# Antibody Fv swaps against a PadR family transcriptional regulator

The target, a PadR family transcriptional regulator from Eubacteriales: MELKLEQQFKKGALEMVLLSLIARQRSYGYELISRLQREGGGLFQETKEGTLYPILYRLEDEGLIESELASDSGRRVKKYYQITDLGLSALTERKSFWQSYKKVIDRLLEDAL

The starting Fv, with its heavy (HC) and light (LC) chains each numbered sequentially: VH: QVQLVQSGGGLVKPGGSLRLSCAASGFTLRFFEMSWIRQAPGKGLEWVSDIFSLGDYTEYADFVKGRLTISRDNVKNSMYLHMNSLRVEDTAVYYCARVENDALVWGQGTLVTVSA VL: EIVMTQSPGTLSLSPGETATLSCRASQMIDDNFLAWYQQRRGQAPRLLIYGASNRDTDTPDRFRGSGSGTDFILTISRLEPEDFAVYYCQYSDTIPLTFGQGTKLEIK

A model of the two together, with the target as the first chain:
Amino acid sequence: MELKLEQQFKKGALEMVLLSLIARQRSYGYELISRLQREGGGLFQETKEGTLYPILYRLEDEGLIESELASDSGRRVKKYYQITDLGLSALTERKSFWQSYKKVIDRLLEDAL
Amino acid sequence: QVQLVQSGGGLVKPGGSLRLSCAASGFTLRFFEMSWIRQAPGKGLEWVSDIFSLGDYTEYADFVKGRLTISRDNVKNSMYLHMNSLRVEDTAVYYCARVENDALVWGQGTLVTVSA
Amino acid sequence: EIVMTQSPGTLSLSPGETATLSCRASQMIDDNFLAWYQQRRGQAPRLLIYGASNRDTDTPDRFRGSGSGTDFILTISRLEPEDFAVYYCQYSDTIPLTFGQGTKLEIK
């Protein structure tokens, strides 16, 4: 069972995480779930593909990723997502913001109790 | 609550036509691939057709051969199966399903009976 | 093209027992695209397991999927009355998508 608090934190970071995964290797939606569960461990174990699609479509609408229909080695056709040049720039900016954000939050939490 | 609500079934004579409807409730259809599966009375499950989230790609089982057409209207949050040139062997319960994690989440089914 | 063969056709057991249902593919398949469904009499099928071994959110933990390659198993521990139903396996990464013929789990 996933805690309400954990859901709130994951929602804020999930878009950047998906962009990073796609930048490292193009993927289709179900493959992204598998990668997220494998690399993110228990934190993303209950994340469903349906949670990803609104985010993926928003990233595509913003031009950060693009999609194509493709078949790998005679298997079923799937919609693959890959990062664009604009997406790579956005990922770099988001990673930089995350580092600054994390430092500030950690500092503000440091002396509590 | 996530549901697929089906309608449009019924009795039709051989050679006739029907349109099956599948309305999404509690979720946005445009984000999901959708599927039709059928089950003849007392028989197993048989895949009919798939449609991608934007309607830009479809697949059909060989037995369909242009007689059945899958479509979707993402504005109306609905999917359809248009059935033409129906045969007695098309008698079955037809299920619409949402594809998630490359598996099926099913509607309640609707009966199509083709008989003279 | 890929045929899924389930065995046994019918399995007769009592509540509390453990059921073992088999699904065999006609050739090696990608486990990530193997699913199991339950269909109670008069109802639509219900997803139990996806990716061969991952339980769907509402699937009780007494349901366990295992196997790889060509041989897959659904194990149902401590059978409840509502578990007596027909079970189907399915492979989705080829055209056509194929289902096994089903295993009927009935009360002895």

All structures and binding outcomes here were predicted by computer, and none was measured.

## Around the target's Tyr57, Arg76 and Lys78

Candidate HC R30E behaved as an improved binder in the predictions. In CDR-H1, HC Arg30 had only grazed the target's Tyr57, whereas the glutamate packed against it and hydrogen-bonded to it through its own backbone. That closer fit probably outweighed the loss of a hydrogen bond between LC Thr57 and target Lys48. This candidate became the template.

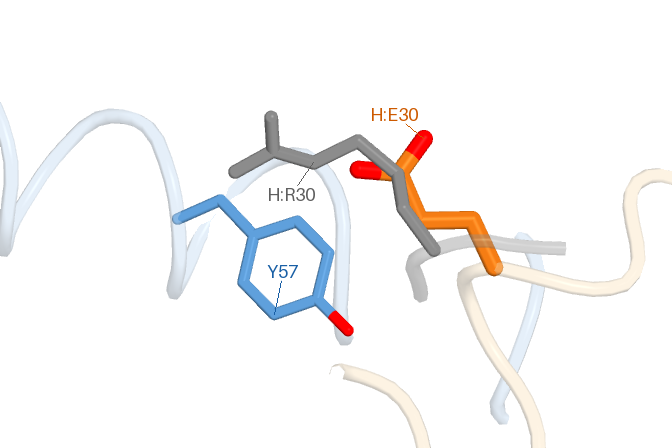
HC R30E beside target Tyr57, with the old side chain gray, the new one orange and target residues blue. Each close-up shows one of several predicted models, with close polar atoms joined by dashes; the description keeps to bonds found in a majority of the models.

When it came to LC I95V, predicted binding stayed where it was. Both side chains at this CDR-L3 position rested against target Arg76, so isoleucine's extra carbon seemed dispensable. The template kept isoleucine.

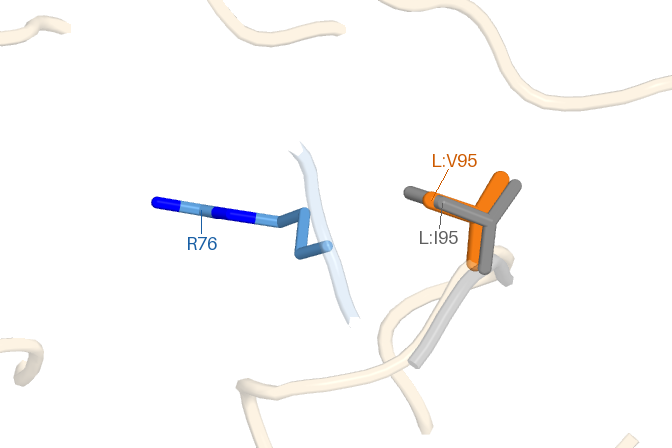
LC I95V next to target Arg76.

HC F52Y/LC F33E was expected to lower affinity sharply, and was dropped. In CDR-H2, HC Tyr52 kept the phenylalanine's packing on target Leu69 and Val77 and hydrogen-bonded to the Val77 backbone, but no longer packed on Lys78. In CDR-L1, LC Glu33 traded ring packing on target Tyr28, Tyr30 and Lys78 for a hydrogen bond to Tyr28 and a salt bridge to Lys78. Polar contacts apparently made poor substitutes for that packing, though neither swap was tested alone.

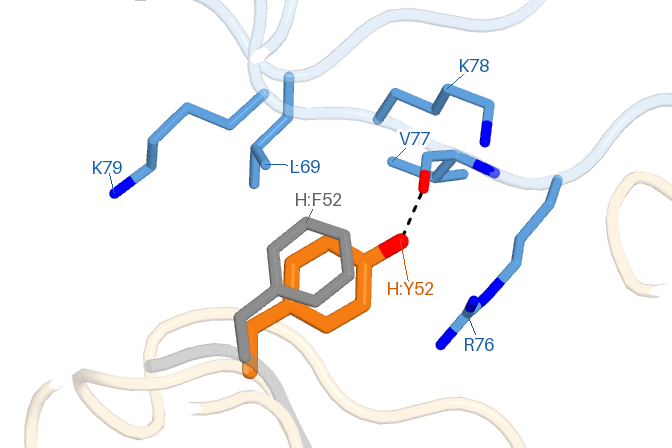
HC F52Y among target Leu69, Val77 and Lys78.

Modelling HC F32M suggested poorer binding, so the template stood. HC Phe32 in CDR-H1 had leaned on target Glu49, while methionine found no lasting contact, and HC Glu30 stopped packing on target Tyr57. HC Glu100 gained hydrogen bonds to the target backbone, but the rigid ring seemed to support this loop better than a flexible chain.

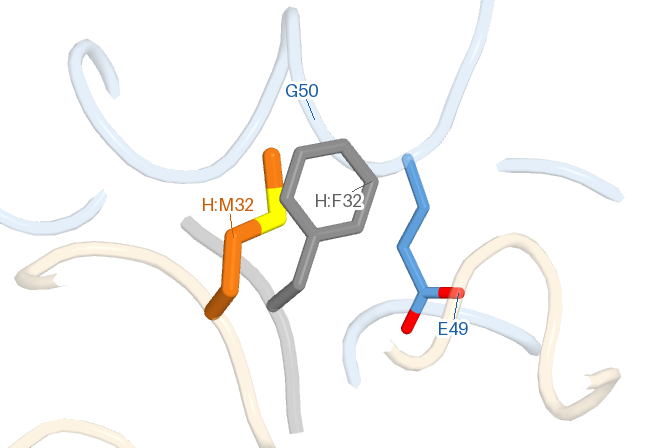
HC F32M near target Glu49 and Gly50.

After LC F33Y, predicted affinity was level with the template, which kept phenylalanine. The ring still packed on target Tyr30 and Lys78, and a hydrogen bond replaced the packing on Tyr28. A polar group therefore looked acceptable here when the ring remained.

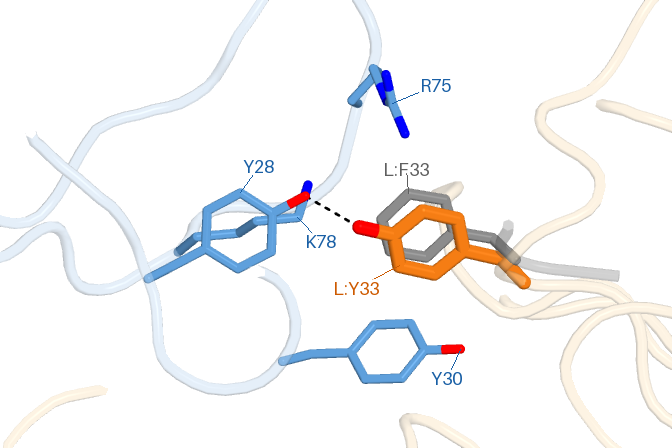
LC F33Y with target Tyr28, Tyr30 and Lys78.

## The heavy-chain loops

The computed binding call for HC E33S/D56E was a gain, making it the new template. In CDR-H1, HC Ser33 gave up the glutamate's salt bridge to target Arg76 and made no stable contact of its own. In CDR-H2, HC Glu56 kept the aspartate's salt bridge to target Lys79. LC Ser92 also gained a backbone hydrogen bond to Arg76. Perhaps that arginine settled better with one fewer acid around it, but the contacts offered no clear explanation.

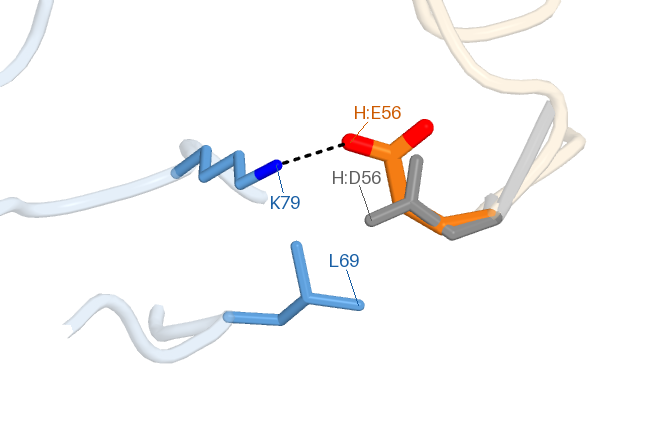
HC D56E near target Leu69 and Lys79.

Candidate HC N101M was modelled as an improved binder and took over as the template. In CDR-H3, the asparagine had packed on target Tyr30 and made a backbone hydrogen bond to Glu49. Methionine kept both contacts and also reached Ile33 and Lys48. Its longer, nonpolar side chain plausibly suited a surface formed by a ring, an isoleucine and the carbon stem of a lysine.

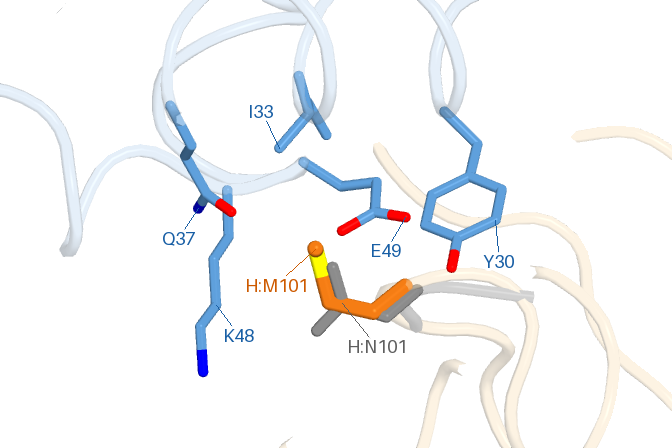
HC N101M among target Tyr30, Ile33, Lys48 and Glu49.

With HC E56D, predicted binding held steady, and the template kept glutamate. Either acid formed the salt bridge to target Lys79. Because this swap undid half of the earlier pair at no apparent cost, HC E33S was the likelier source of that gain.

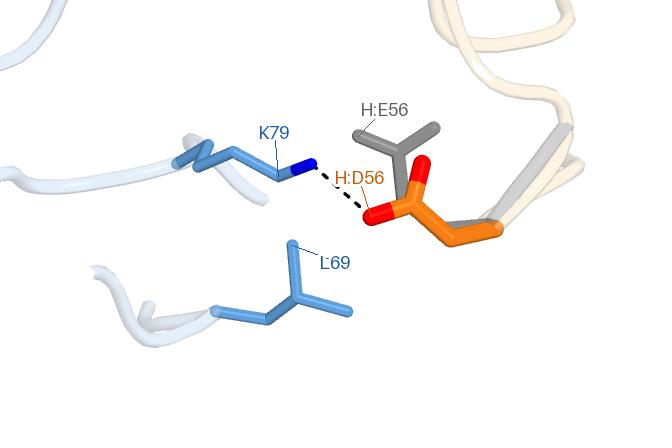
HC E56D beside target Leu69 and Lys79.

HC M101H/LC D93G was expected to lower affinity and was not kept. HC His101 held on to target Tyr30, Ile33 and Glu49 but lost Lys48. In CDR-L3, LC Asp93 had packed on target Arg75 and formed salt bridges to Arg75 and Lys78, whereas glycine made only a backbone hydrogen bond with Arg76. HC Asp102 picked up a salt bridge to Lys78, apparently without making up the difference. Either swap could have contributed.

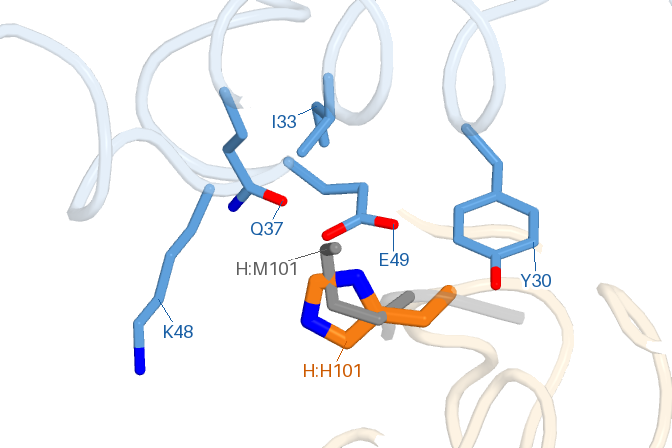
HC M101H with target Tyr30, Ile33, Lys48 and Glu49.

Modelling HC F32Y/L54F suggested far poorer binding, leaving the template in place. The ring at HC position 32 shifted from target Glu49 to Gly50. In CDR-H2, HC Leu54 had packed on target Tyr57, but phenylalanine lay against Lys79 instead. HC Glu30 lost both its contacts with Tyr57, and HC Phe31 left Gly50. The bulkier pair may have displaced CDR-H1, and new salt bridges elsewhere did not rescue it.

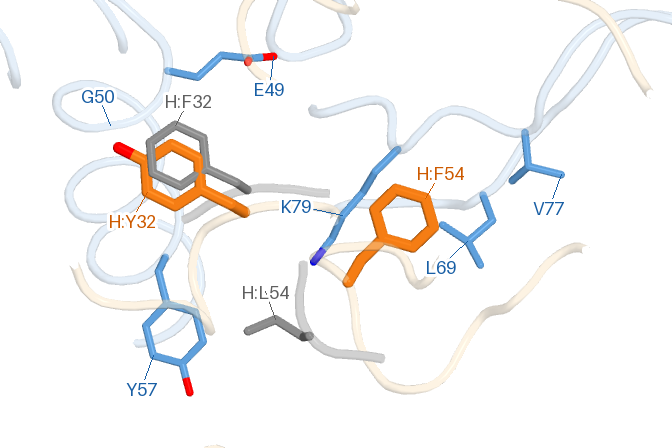
HC F32Y/L54F with target Glu49, Gly50, Tyr57 and Lys79.

After HC D102G, the Fv showed parity with the template in predicted affinity, so aspartate stayed. This CDR-H3 residue had packed on target Tyr30, which glycine only brushed. A new backbone hydrogen bond from HC Met101 to Tyr30 may have compensated.

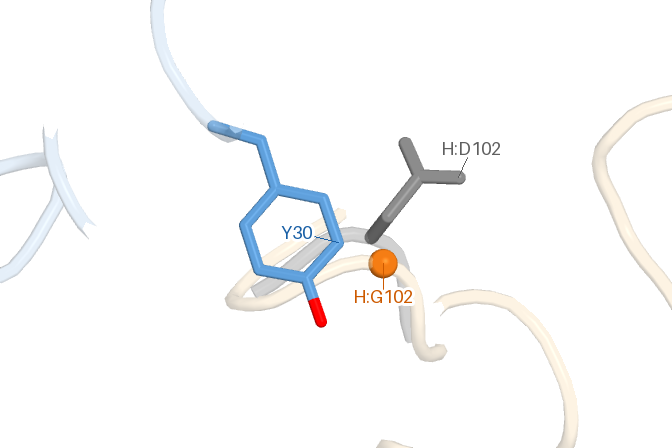
HC D102G beside target Tyr30.

The computed call for HC D50T was a large loss, and the swap was discarded. HC Asp50 in CDR-H2 had formed a salt bridge with target Arg76, which neutral threonine could not do. The candidate could not be placed on the target with confidence, so its contacts were unknown. The likely lesson was that Arg76 needed this acid, particularly with HC Glu33 already gone.

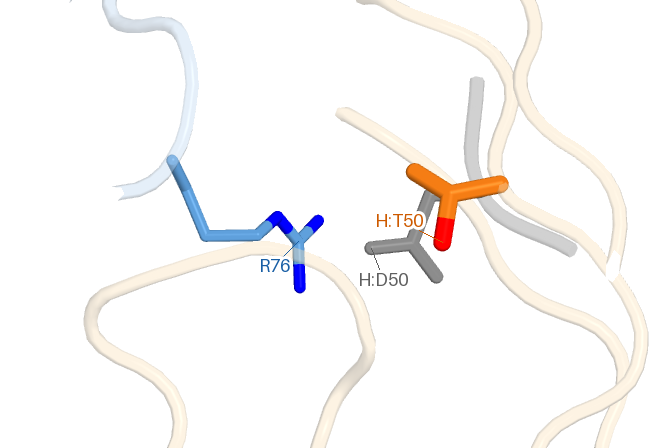
HC D50T overlaid on the template's pose, next to target Arg76.

## The light-chain loops and the patches around target Tyr57 and Tyr30

Candidate LC G51S behaved as the template's equal in the predictions and was not adopted. Glycine and serine at this CDR-L2 position both made only glancing contact with target Tyr30, leaving little to gain or lose.

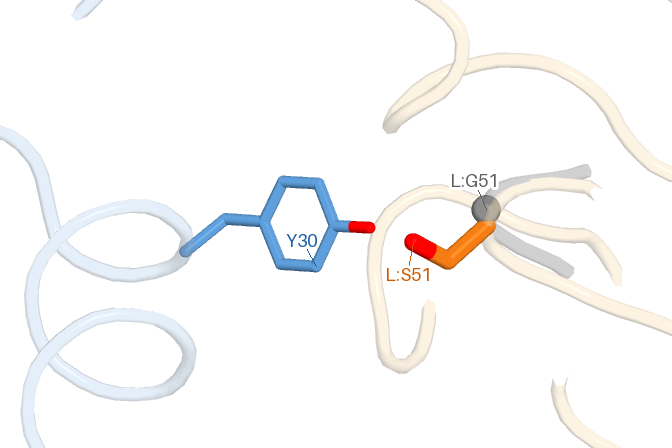
LC G51S near target Tyr30.

As for LC D30L, predicted binding stayed put, and so did the template. LC Asp30 in CDR-L1 had packed on target Arg75 and formed a salt bridge with it, while leucine hardly reached it. The hydrogen bond from LC Ser92 to target Arg76 also disappeared. These contacts seemed expendable, perhaps because LC Asp93 still paired with Arg75.

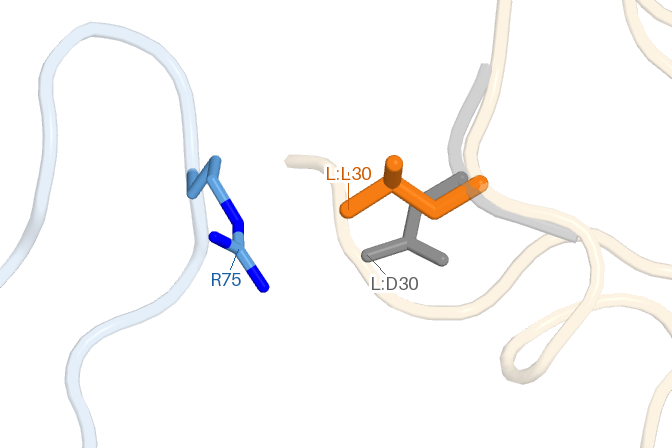
LC D30L beside target Arg75.

HC F31Y was expected to leave affinity intact and was not carried forward. Either ring at this CDR-H1 position covered target Gly50, Tyr53, Pro54 and Tyr57. The hydroxyl found no new partner, suggesting that the ring did the work.

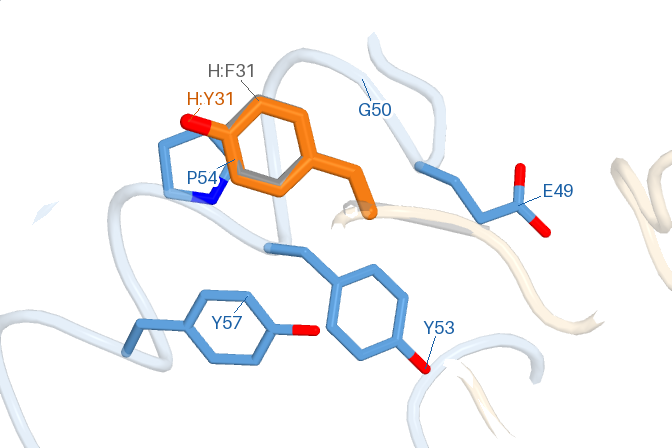
HC F31Y against target Gly50, Tyr53, Pro54 and Tyr57.

Modelling LC D30E suggested unchanged binding, so the template kept aspartate. Glutamate preserved the salt bridge to target Arg75 but not the packing, and HC Met101 gained a backbone hydrogen bond to target Tyr30. Together with the leucine result, this marked LC position 30 as tolerant.

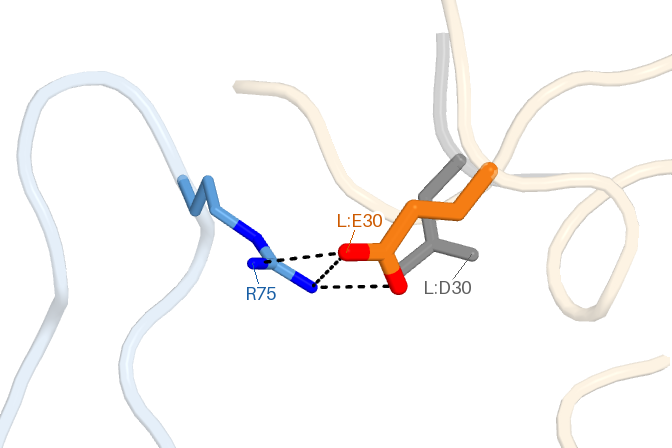
LC D30E beside target Arg75.

After HC L54F/LC T57I, predicted affinity fell far below that of the template, which was retained. HC Phe54 packed on target Tyr57 as leucine had, and LC Ile57 in CDR-L2 packed on target Lys48, which threonine had only skimmed. Yet HC Glu30 again lost its hold on Tyr57, and HC Phe31 again left Gly50. Seeing this in both candidates carrying HC L54F pointed to crowding by the larger ring, although that swap was never isolated.

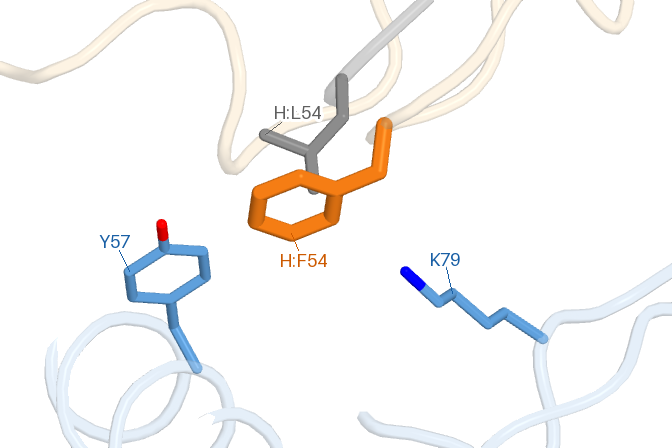
HC L54F with target Tyr57 and Lys79.

The computed call for HC M101Y/LC D93G was a loss, so it was set aside. HC Tyr101 reproduced methionine's contacts with target Tyr30, Ile33, Lys48 and Glu49. LC Gly93 again lacked the salt bridges to target Arg75 and Lys78, and some CDR-H1 packing was lost too. Removing LC Asp93 was thus the leading suspect in both candidates that shared the swap, though a cost from the rings at HC position 101 could not be excluded.

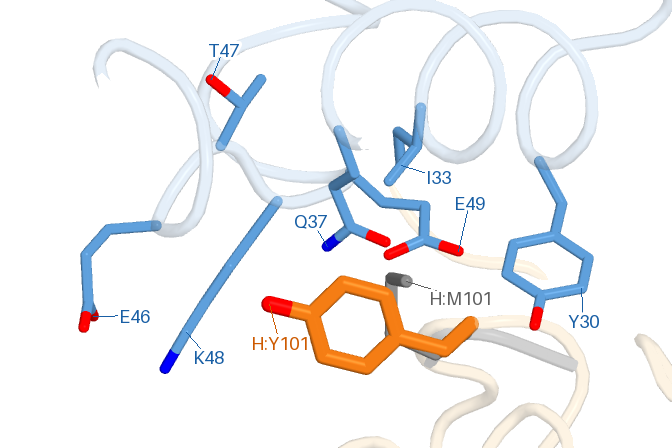
HC M101Y among target Tyr30, Ile33, Lys48 and Glu49.

## What the target wants from a binder

The best design overall carried HC R30E/E33S/D56E/N101M. It was predicted to bind far better than the starting Fv, with a confidently modelled interface.

Its sequence: VH: QVQLVQSGGGLVKPGGSLRLSCAASGFTLEFFSMSWIRQAPGKGLEWVSDIFSLGEYTEYADFVKGRLTISRDNVKNSMYLHMNSLRVEDTAVYYCARVEMDALVWGQGTLVTVSA VL: EIVMTQSPGTLSLSPGETATLSCRASQMIDDNFLAWYQQRRGQAPRLLIYGASNRDTDTPDRFRGSGSGTDFILTISRLEPEDFAVYYCQYSDTIPLTFGQGTKLEIK

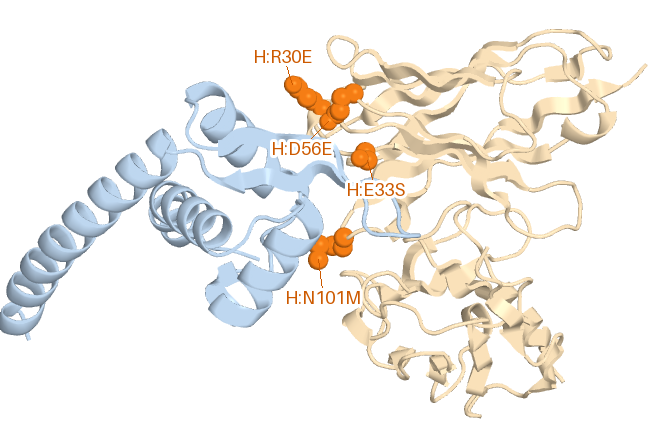
The whole final complex, with the target pale blue, the binder pale orange and side chains that differ from the start as orange spheres.

Along the target's Glu49 to Tyr57 stretch, the predictions favored close packing: glutamate at HC 30, either aromatic tested at HC 31, phenylalanine at HC 32 and, probably, leucine at HC 54. Around target Tyr30, they favored methionine over asparagine at HC 101 and an aromatic at LC 33. HC Phe52 and HC Tyr57 covered target Leu69 and Val77.

On the basic stretch from target Arg75 to Lys79, they favored well-placed acids: HC Asp50 for Arg76, probably LC Asp93 for Arg75 and Lys78, and either acid at HC 56 for Lys79. Not every salt bridge helped, since serine appeared preferable at HC 33 and LC 30 managed without a charge. LC 51, LC 95 and HC 102 also tolerated the swaps tried.

The predictions argued most directly against neutralizing HC Asp50 or replacing HC Phe32 with methionine. On the less certain evidence of paired swaps, they also discouraged enlarging HC Leu54, removing LC Asp93 and trading aromatic packing around target Lys78 for polar contacts.